Our target today is holo-[acyl-carrier-protein] synthase from Bifidobacteriaceae, the enzyme that attaches the phosphopantetheine arm to acyl carrier protein. Here is the chain we are working with.

Target sequence: MILGLGHDVVDVAAFADQLAMPGTAMRRLFSARELRQAESRAAARHDDVAVHLAARWAAKESVLKAWCAALGGAPSPYTLDDFPWSAVETIDDTRGVPRIVLGADVEETLAGSLGQPAHSLHWSVSVSHDGPVASAVVVLEG

The binder is a nanobody, a single antibody domain that reaches its target mainly through three loops, CDR1, CDR2 and CDR3.

Starting binder sequence: EVQLVESGGGLVQAGGSLRLSCVASGISLEDDYMAWYRQPPGNERDWVATIFFSFKKYADSVKGRFTVSRDNAKNTLYLQMNSLEPEDTATYYCWDDDNEIWGQGTLVTVSS

Predicted structure:
Amino acid sequence: MILGLGHDVVDVAAFADQLAMPGTAMRRLFSARELRQAESRAAARHDDVAVHLAARWAAKESVLKAWCAALGGAPSPYTLDDFPWSAVETIDDTRGVPRIVLGADVEETLAGSLGQPAHSLHWSVSVSHDGPVASAVVVLEG
Amino acid sequence: EVQLVESGGGLVQAGGSLRLSCVASGISLEDDYMAWYRQPPGNERDWVATIFFSFKKYADSVKGRFTVSRDNAKNTLYLQMNSLEPEDTATYYCWDDDNEIWGQGTLVTVSS
């Protein structure tokens, strides 16, 4: 059963401008392995790492939206200021297919917030980039 | 001790080139978000360029003339400055955002 759907669209140029701003927190939104995979993807495609980070950001935003939809008005365990963005990862598998991976504490919090066991909850993600835009769609199932 | 030390500044004629270096000790720069800033005489520090992995971004005033780069083997950040103008006269600073440290600065003077 679909518990929540999230969708987000990111302007890559605006994202890159924010990433370049002095004192920006934006690079801290990503885990170390997300940053390395985005760099590897950019090298393989001969394009800008900002594109791949923007796609991962769209995925993180979509996860939050899907989670909020699944809560259905129940209290969120996080505020926007303390949401654990770097622990909500978009990780490429060995075939380059993106997967949502939650840190263990985040996975436990998700399960508690929905009243469902963690093993019954499944994420699906699709990311895309075309021209100036990156987007992601995320589905949470339970 | 963690330090950033800039070098390569000096006096250069308009249209000339300089390459600035920022050598780190006590830390590795390899994955760090690094930037160059400059402070013209009597003014605030202005952002010049950012490098983060292969991501590079430049202030409009230097775009096409300046190139930021990094040599991980030498733990060194570079700023190649071409087609220098008198308005580029400033003290140039290296910034490591991950460790939140500044270098001491290196003075660049561009004469007309």

Residues are numbered sequentially along each chain, not by an antibody scheme. Everything I show is computed, not measured: a model predicts each complex, then judges the binding from that predicted interface.

The nanobody sits over a largely helical surface of the target. In CDR1, binder Asp31 pairs with target Arg36, and Tyr33 reaches the backbone around Ala20. CDR2 supplies much of the middle: Thr50, Phe52, Phe53, Ser54, Phe55 and Lys57 all make contact. In CDR3, Asp97 and Asp98 face target Arg27, with Asp97 also pairing with Arg28. Framework residues Tyr37 and Trp47 rest against target Pro22.

Each mutant starts from the best design so far, which I call the template. A swap is carried forward only when its predicted binding beats the template's.

## Mutant 1: D98S

Against the template, the D98S swap is predicted to leave a poorer binder. Asp98, in CDR3, forms a salt bridge with target Arg27. The model can't place the replacement serine reliably, so we don't know what it touches. The likely problem is charge: serine is neutral and cannot form that salt bridge with the arginine. Asp98 stays in the template.

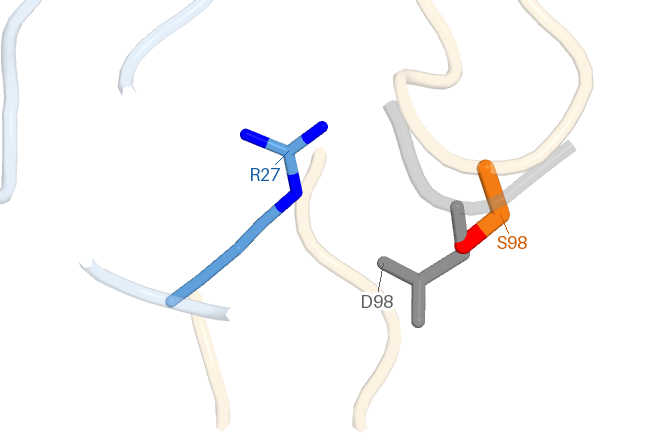
D98S in CDR3, with the old side chain in gray, the new one in orange and target Arg27 in blue. Only one of the repeated predictions is pictured each time, with dashes for its possible hydrogen bonds; a bond that most other predictions lack is treated as absent in the text.

## Mutant 2: S54E

The S54E mutant is set against the template, and its predicted binding is found to be far inferior. In CDR2, Ser54 hydrogen-bonds to target Glu39 through both its side chain and its backbone. Glutamate's position here is uncertain, but its charge is not: it puts a second negative group near Glu39, and repulsion probably contributes to the loss. Serine stays.

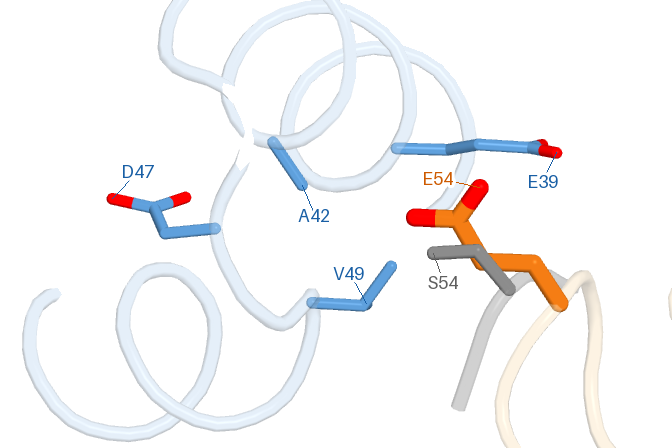
S54E in CDR2, shown with target residues Glu39, Ala42, Asp47 and Val49.

## Mutant 3: Y33F

The Y33F mutant's predicted affinity probably stays level with the template's. Tyr33, in CDR1, hydrogen-bonds through its side chain to the backbone of target Leu19, Ala20 and Met21, and packs against Thr24 and Arg27. Phenylalanine gives up the hydrogen bonds but lies against Ala20, Met21, Pro22 and Arg27, while binder Thr50 gains packing on Ala20. Perhaps the added nonpolar contact offsets the lost polar ones. With no predicted gain, the template keeps Tyr33.

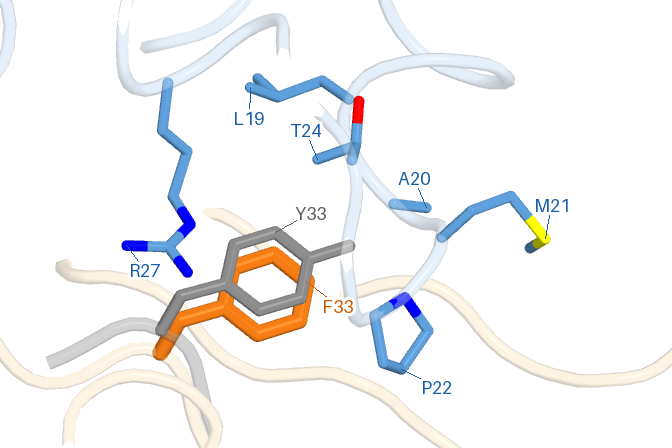
Y33F in CDR1, shown with target residues Leu19, Ala20, Met21, Pro22, Thr24 and Arg27.

## Mutant 4: F52Y

Binding to the target after F52Y is, tentatively, reduced in the prediction. Phe52 is a CDR2 residue that packs against target Arg27 and Leu35. Tyrosine keeps the aromatic ring and adds a hydroxyl, but the model gives no dependable position for it. One possible reason is that the polar group is unwelcome in a contact that includes a leucine. The template keeps phenylalanine.

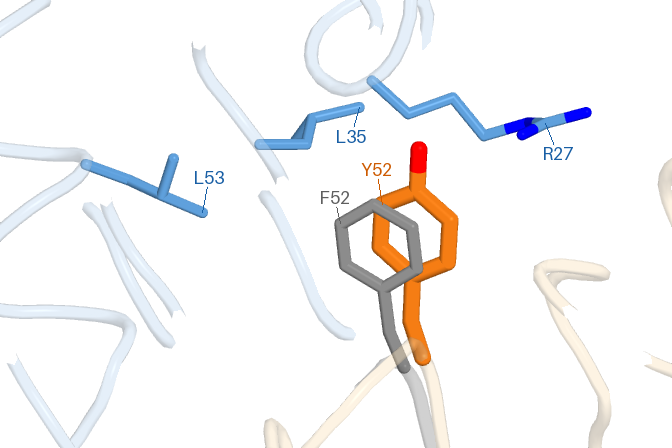
F52Y in CDR2, shown with target residues Arg27, Leu35 and Leu53.

## Mutant 5: T50A

For predicted binding to the target, T50A is strongly detrimental. Thr50, at the start of CDR2, uses its side chain to hydrogen-bond to the backbone of target Ala20. Alanine has no hydroxyl, so it cannot make that bond, which probably explains at least part of the drop. Its own contacts are not confidently modelled. Threonine remains.

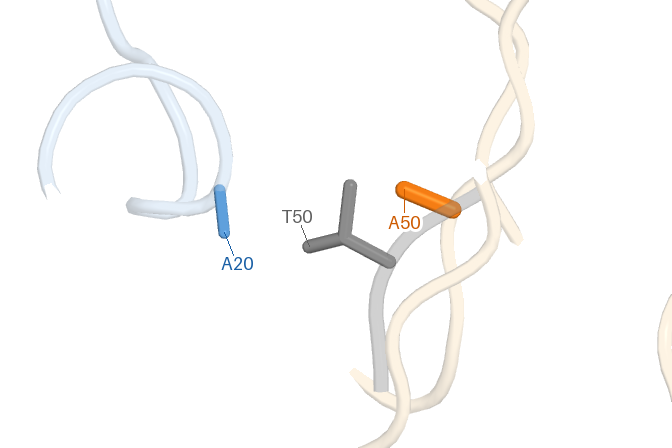
T50A in CDR2, shown with target Ala20.

## Mutant 6: D97Q/E100P

Against the template, D97Q/E100P is predicted to leave a poorer binder. Both positions are in CDR3. Asp97 packs on target Arg27 and forms salt bridges with Arg27 and Arg28; Glu100 makes only slight contact with Arg28. Neither new residue is placed with confidence. Together the swaps remove two negative charges near two arginines, a plausible cause, but the pair can't tell us which swap matters more. Both originals stay.

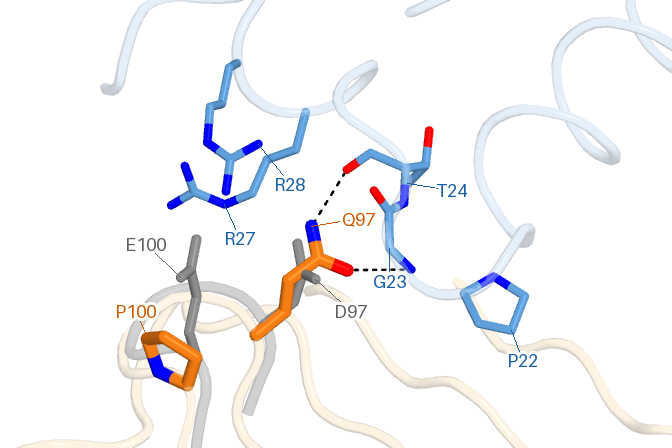
D97Q and E100P in CDR3, shown with target residues Pro22, Gly23, Thr24, Arg27 and Arg28.

## Mutant 7: F52V

The F52V mutant is set against the template, and its predicted binding is found to be inferior. We are back at Phe52, which packs on target Arg27 and Leu35. Valine is nonpolar too, but much smaller, so it probably covers less of that surface. Its exact contacts are left open by the model. Phenylalanine holds its place.

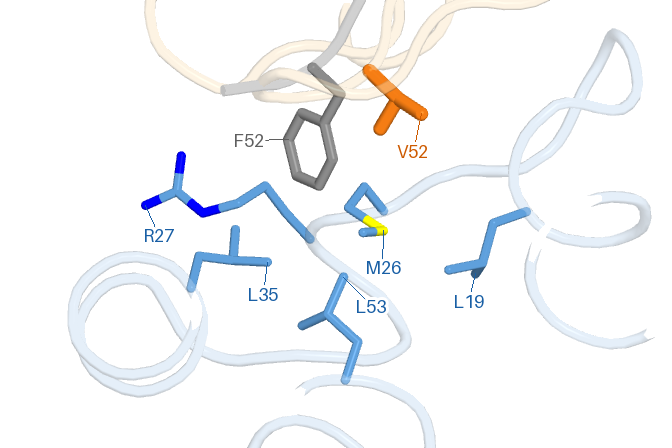
F52V in CDR2, shown with target residues Leu19, Met26, Arg27, Leu35 and Leu53.

## Mutant 8: K57N

The K57N mutant's predicted affinity probably sinks far below the template's. Lys57, toward the end of CDR2, forms a salt bridge with target Asp17 and packs on Asp17 and Ala20. Asparagine is shorter and uncharged, so it cannot replace the salt bridge, and that is the likeliest reason for the fall. Where it settles is unclear. Lysine stays.

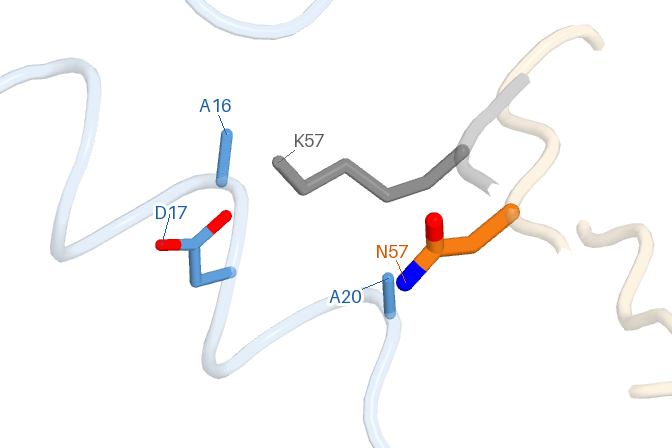
K57N in CDR2, shown with target residues Ala16, Asp17 and Ala20.

## Mutant 9: F53K

Binding to the target after F53K is, tentatively, sharply reduced in the prediction. Phe53, in CDR2, packs against target Leu35 and Glu39. Lysine might look attractive beside a glutamate, but the model shows no reliable contact for it. The swap trades a nonpolar side chain for a charged one next to Leu35, which probably costs more than any attraction to Glu39 returns. The template is unchanged.

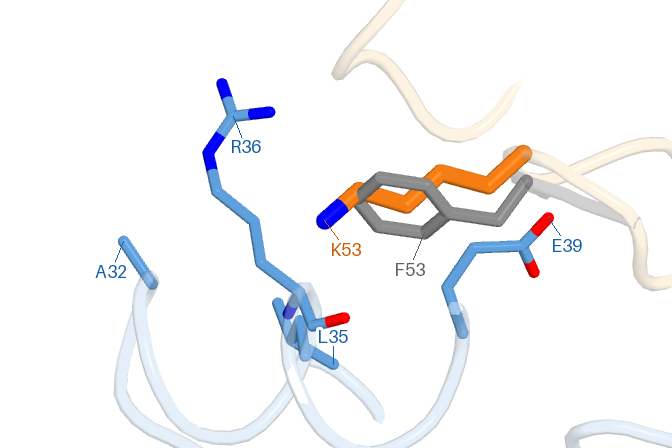
F53K in CDR2, with the mutant laid onto the earlier design's pose, shown with target residues Ala32, Leu35, Arg36 and Glu39.

## Mutant 10: F55Y/K57F

For predicted binding to the target, F55Y/K57F is strongly detrimental. In CDR2, Phe55 packs among target Ala16, Leu19, Ala20 and Ala50, while Lys57 holds its salt bridge with Asp17. Neither replacement has a pose we can lean on. Phenylalanine at 57 has no charge to offer Asp17, a likely contributor, but the two swaps arrive together, so the share due to tyrosine at 55 is unknown. Neither is kept.

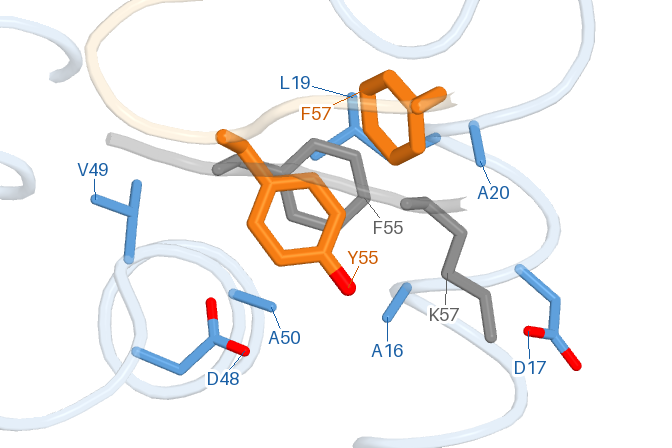
F55Y and K57F in CDR2, shown with target residues Ala16, Asp17, Leu19, Ala20, Asp48, Val49 and Ala50.

## Mutant 11: S54H

Against the template, S54H is predicted to leave a far poorer binder. This is the CDR2 serine that hydrogen-bonds to target Glu39. Histidine can also hydrogen-bond, yet the model finds no convincing position for it. It is much bulkier than serine, as glutamate was, so limited room is a reasonable suspicion at this position. Serine stays again.

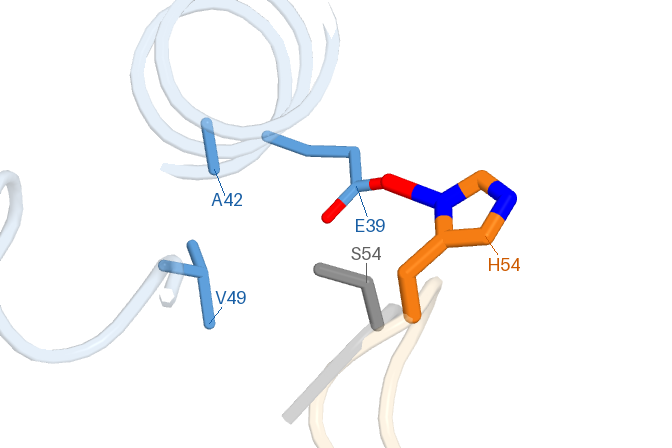
S54H in CDR2, shown with target residues Glu39, Ala42 and Val49.

## Mutant 12: Y33L

The Y33L mutant is set against the template, and its predicted binding is found to be superior. Tyr33 loses its side-chain hydrogen bonds to the backbone of target Leu19, Ala20 and Met21; Leu33 packs on Pro22 and Arg27 instead. Around it, binder Thr50 gains packing on Ala20, Phe55 on Asp48 and Trp95 on Pro22. A compact nonpolar side chain seems to suit this spot, perhaps helped by those neighboring contacts. Leu33 enters the template.

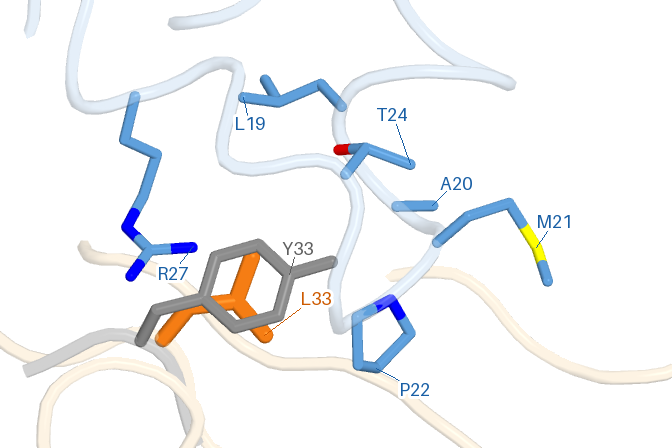
Y33L in CDR1, shown with target residues Leu19, Ala20, Met21, Pro22, Thr24 and Arg27.

## Mutant 13: F52L

The F52L mutant's predicted affinity probably rises above the template's. With Leu33 in place, Phe52 packs on target Leu19, Arg27 and Leu35; Leu52 keeps only Arg27. Elsewhere, the backbones of binder Asp31 and Asp97 gain hydrogen bonds to Arg27 and Arg28, while Asp97 loses its salt bridge with Arg27 and Phe55 its packing on Asp48. This mixed tally doesn't clearly explain the gain. Leu52 joins the template.

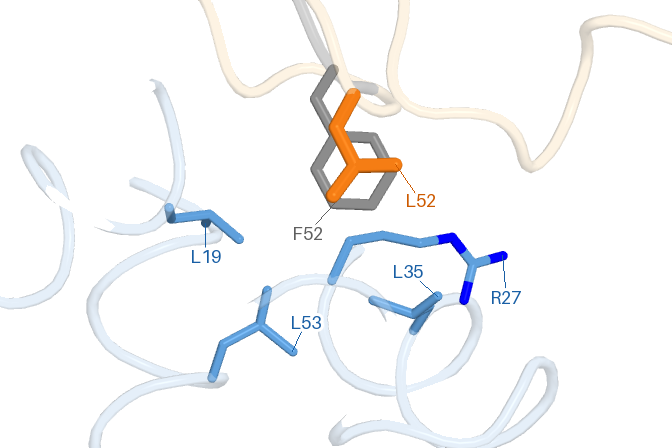
F52L in CDR2, shown with target residues Leu19, Arg27, Leu35 and Leu53.

## Mutant 14: D98T

Binding to the target after D98T is, tentatively, reduced in the prediction. Asp98 has its salt bridge with target Arg27 and a backbone hydrogen bond to Arg28. Thr98 manages a hydrogen bond to Arg27 but, being neutral, no salt bridge, which probably weakens the contact. Binder Glu30 also loses its salt bridge with Arg36. Leu52 shifts its packing from Arg27 to Leu19, and Asp31 loses its backbone bond to Arg27. Asp98 remains.

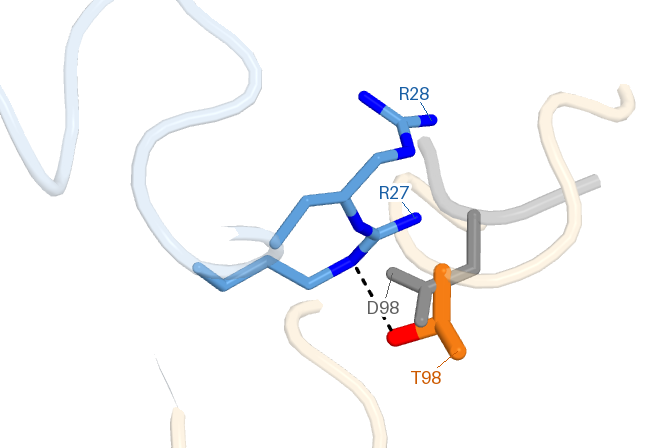
D98T in CDR3, shown with target residues Arg27 and Arg28.

## Mutant 15: D97S

For predicted binding to the target, D97S is detrimental. In the current template, Asp97 packs on target Pro22, hydrogen-bonds to the backbone of Gly23 through its side chain, and reaches Arg28 through its own backbone. Ser97 makes only glancing contact with Thr24 and Arg27. Binder Leu33 and Trp95 also lose their packing on Pro22, though Leu33 picks up Leu19. The smaller, neutral serine probably gives this loop too little hold. Aspartate stays.

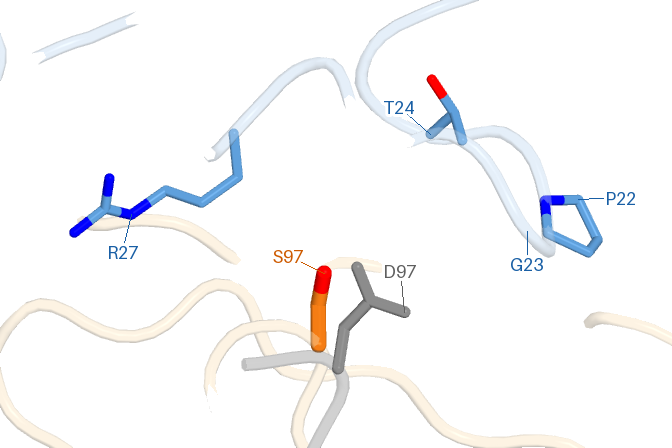
D97S in CDR3, shown with target residues Pro22, Gly23, Thr24 and Arg27.

## Mutant 16: D31E/F53L

Against the template, D31E/F53L is predicted to leave a better binder. In CDR1, Glu31 keeps the salt bridge with target Arg36 but loses Asp31's backbone hydrogen bond to Arg27. In CDR2, Leu53 still packs on Leu35 and Glu39, giving up Arg36. Binder Glu30 loses its salt bridge with Arg36. Each swap preserves its residue's basic character, acidic or nonpolar, but the listed contacts don't account for the gain, and we can't divide it between them. Both move into the template.

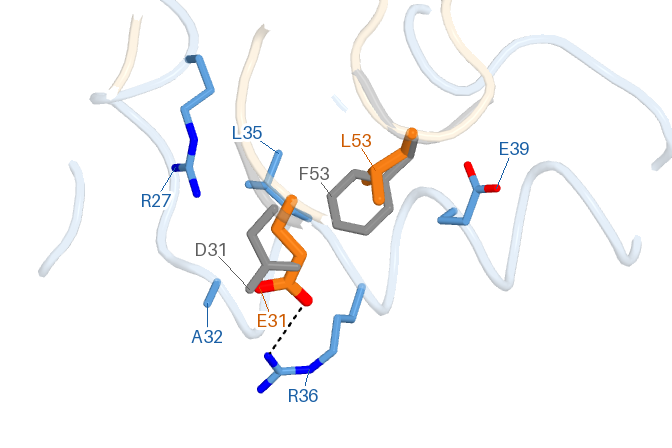
D31E in CDR1 and F53L in CDR2, shown with target residues Arg27, Ala32, Leu35, Arg36 and Glu39.

## Mutant 17: T50I/D98E

The T50I/D98E mutant is set against the template, and its predicted binding is found to be far inferior. Glu98 keeps the salt bridge with target Arg27 and adds one with Arg28. Ile50 packs on Ala20 and Pro22 but cannot make Thr50's side-chain hydrogen bond to the Ala20 backbone. That loss is a plausible cause, though the paired swaps leave it unproven. Binder Lys57, Trp95 and Asp97 also lose some packing. The template stands.

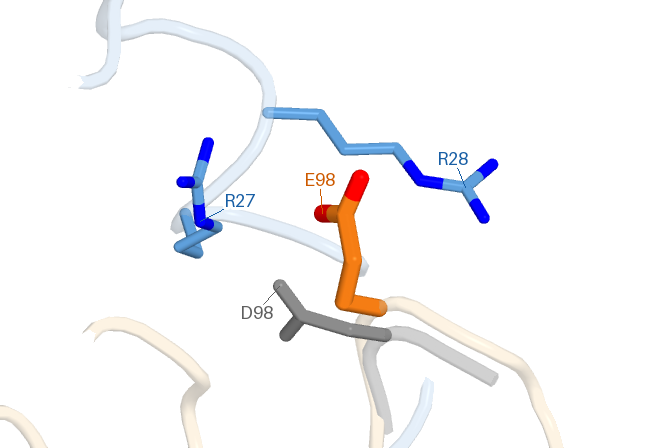
The D98E part of T50I/D98E, in CDR3, shown with target residues Arg27 and Arg28.

## Where the design ends up

The overall best is therefore the template carrying Y33L, F52L and D31E/F53L. It is predicted to bind far better than the starting design, with moderate confidence in its modelled interface.

Final binder sequence: EVQLVESGGGLVQAGGSLRLSCVASGISLEEDLMAWYRQPPGNERDWVATILLSFKKYADSVKGRFTVSRDNAKNTLYLQMNSLEPEDTATYYCWDDDNEIWGQGTLVTVSS

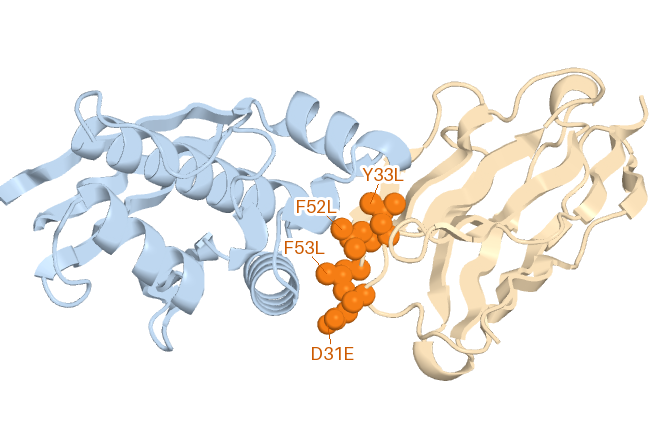
The whole final complex, with the target in pale blue, the binder in pale orange and the side chains that differ from the start as orange spheres.

## What this target wants from a binder

The predictions favor a nonpolar center with charges matched around it. At binder positions 33 and 52, leucine comes out ahead. At 33, losing tyrosine's hydrogen bonds is tolerable; at 52, tyrosine and the smaller valine both fall short. Leucine also looks acceptable at 53, though it was tested only alongside D31E, while lysine there is best avoided. Phe55 sits well among small and nonpolar target residues, but its one replacement came paired with another swap.

Around that center, the target's arginines favor acidic partners. Position 31 faces Arg36, and either acid can make that salt bridge. Positions 97 and 98 face the Arg27 and Arg28 region, where neutral replacements lose ground. Glutamate at 98 keeps the charge pairing, but its own effect remains unresolved. Target Asp17 calls for the opposite charge, so Lys57 is worth keeping.

Two small polar residues deserve equal care. Ser54 suits Glu39, and both larger replacements are predicted to be very costly. Thr50 reaches the Ala20 backbone: alanine loses that bond and does badly, and isoleucine loses it too, in a paired mutant that also does badly. So the predictions favor leucine where the surface is nonpolar, opposite charges where it is charged, and restraint where a small hydroxyl side chain already has a partner.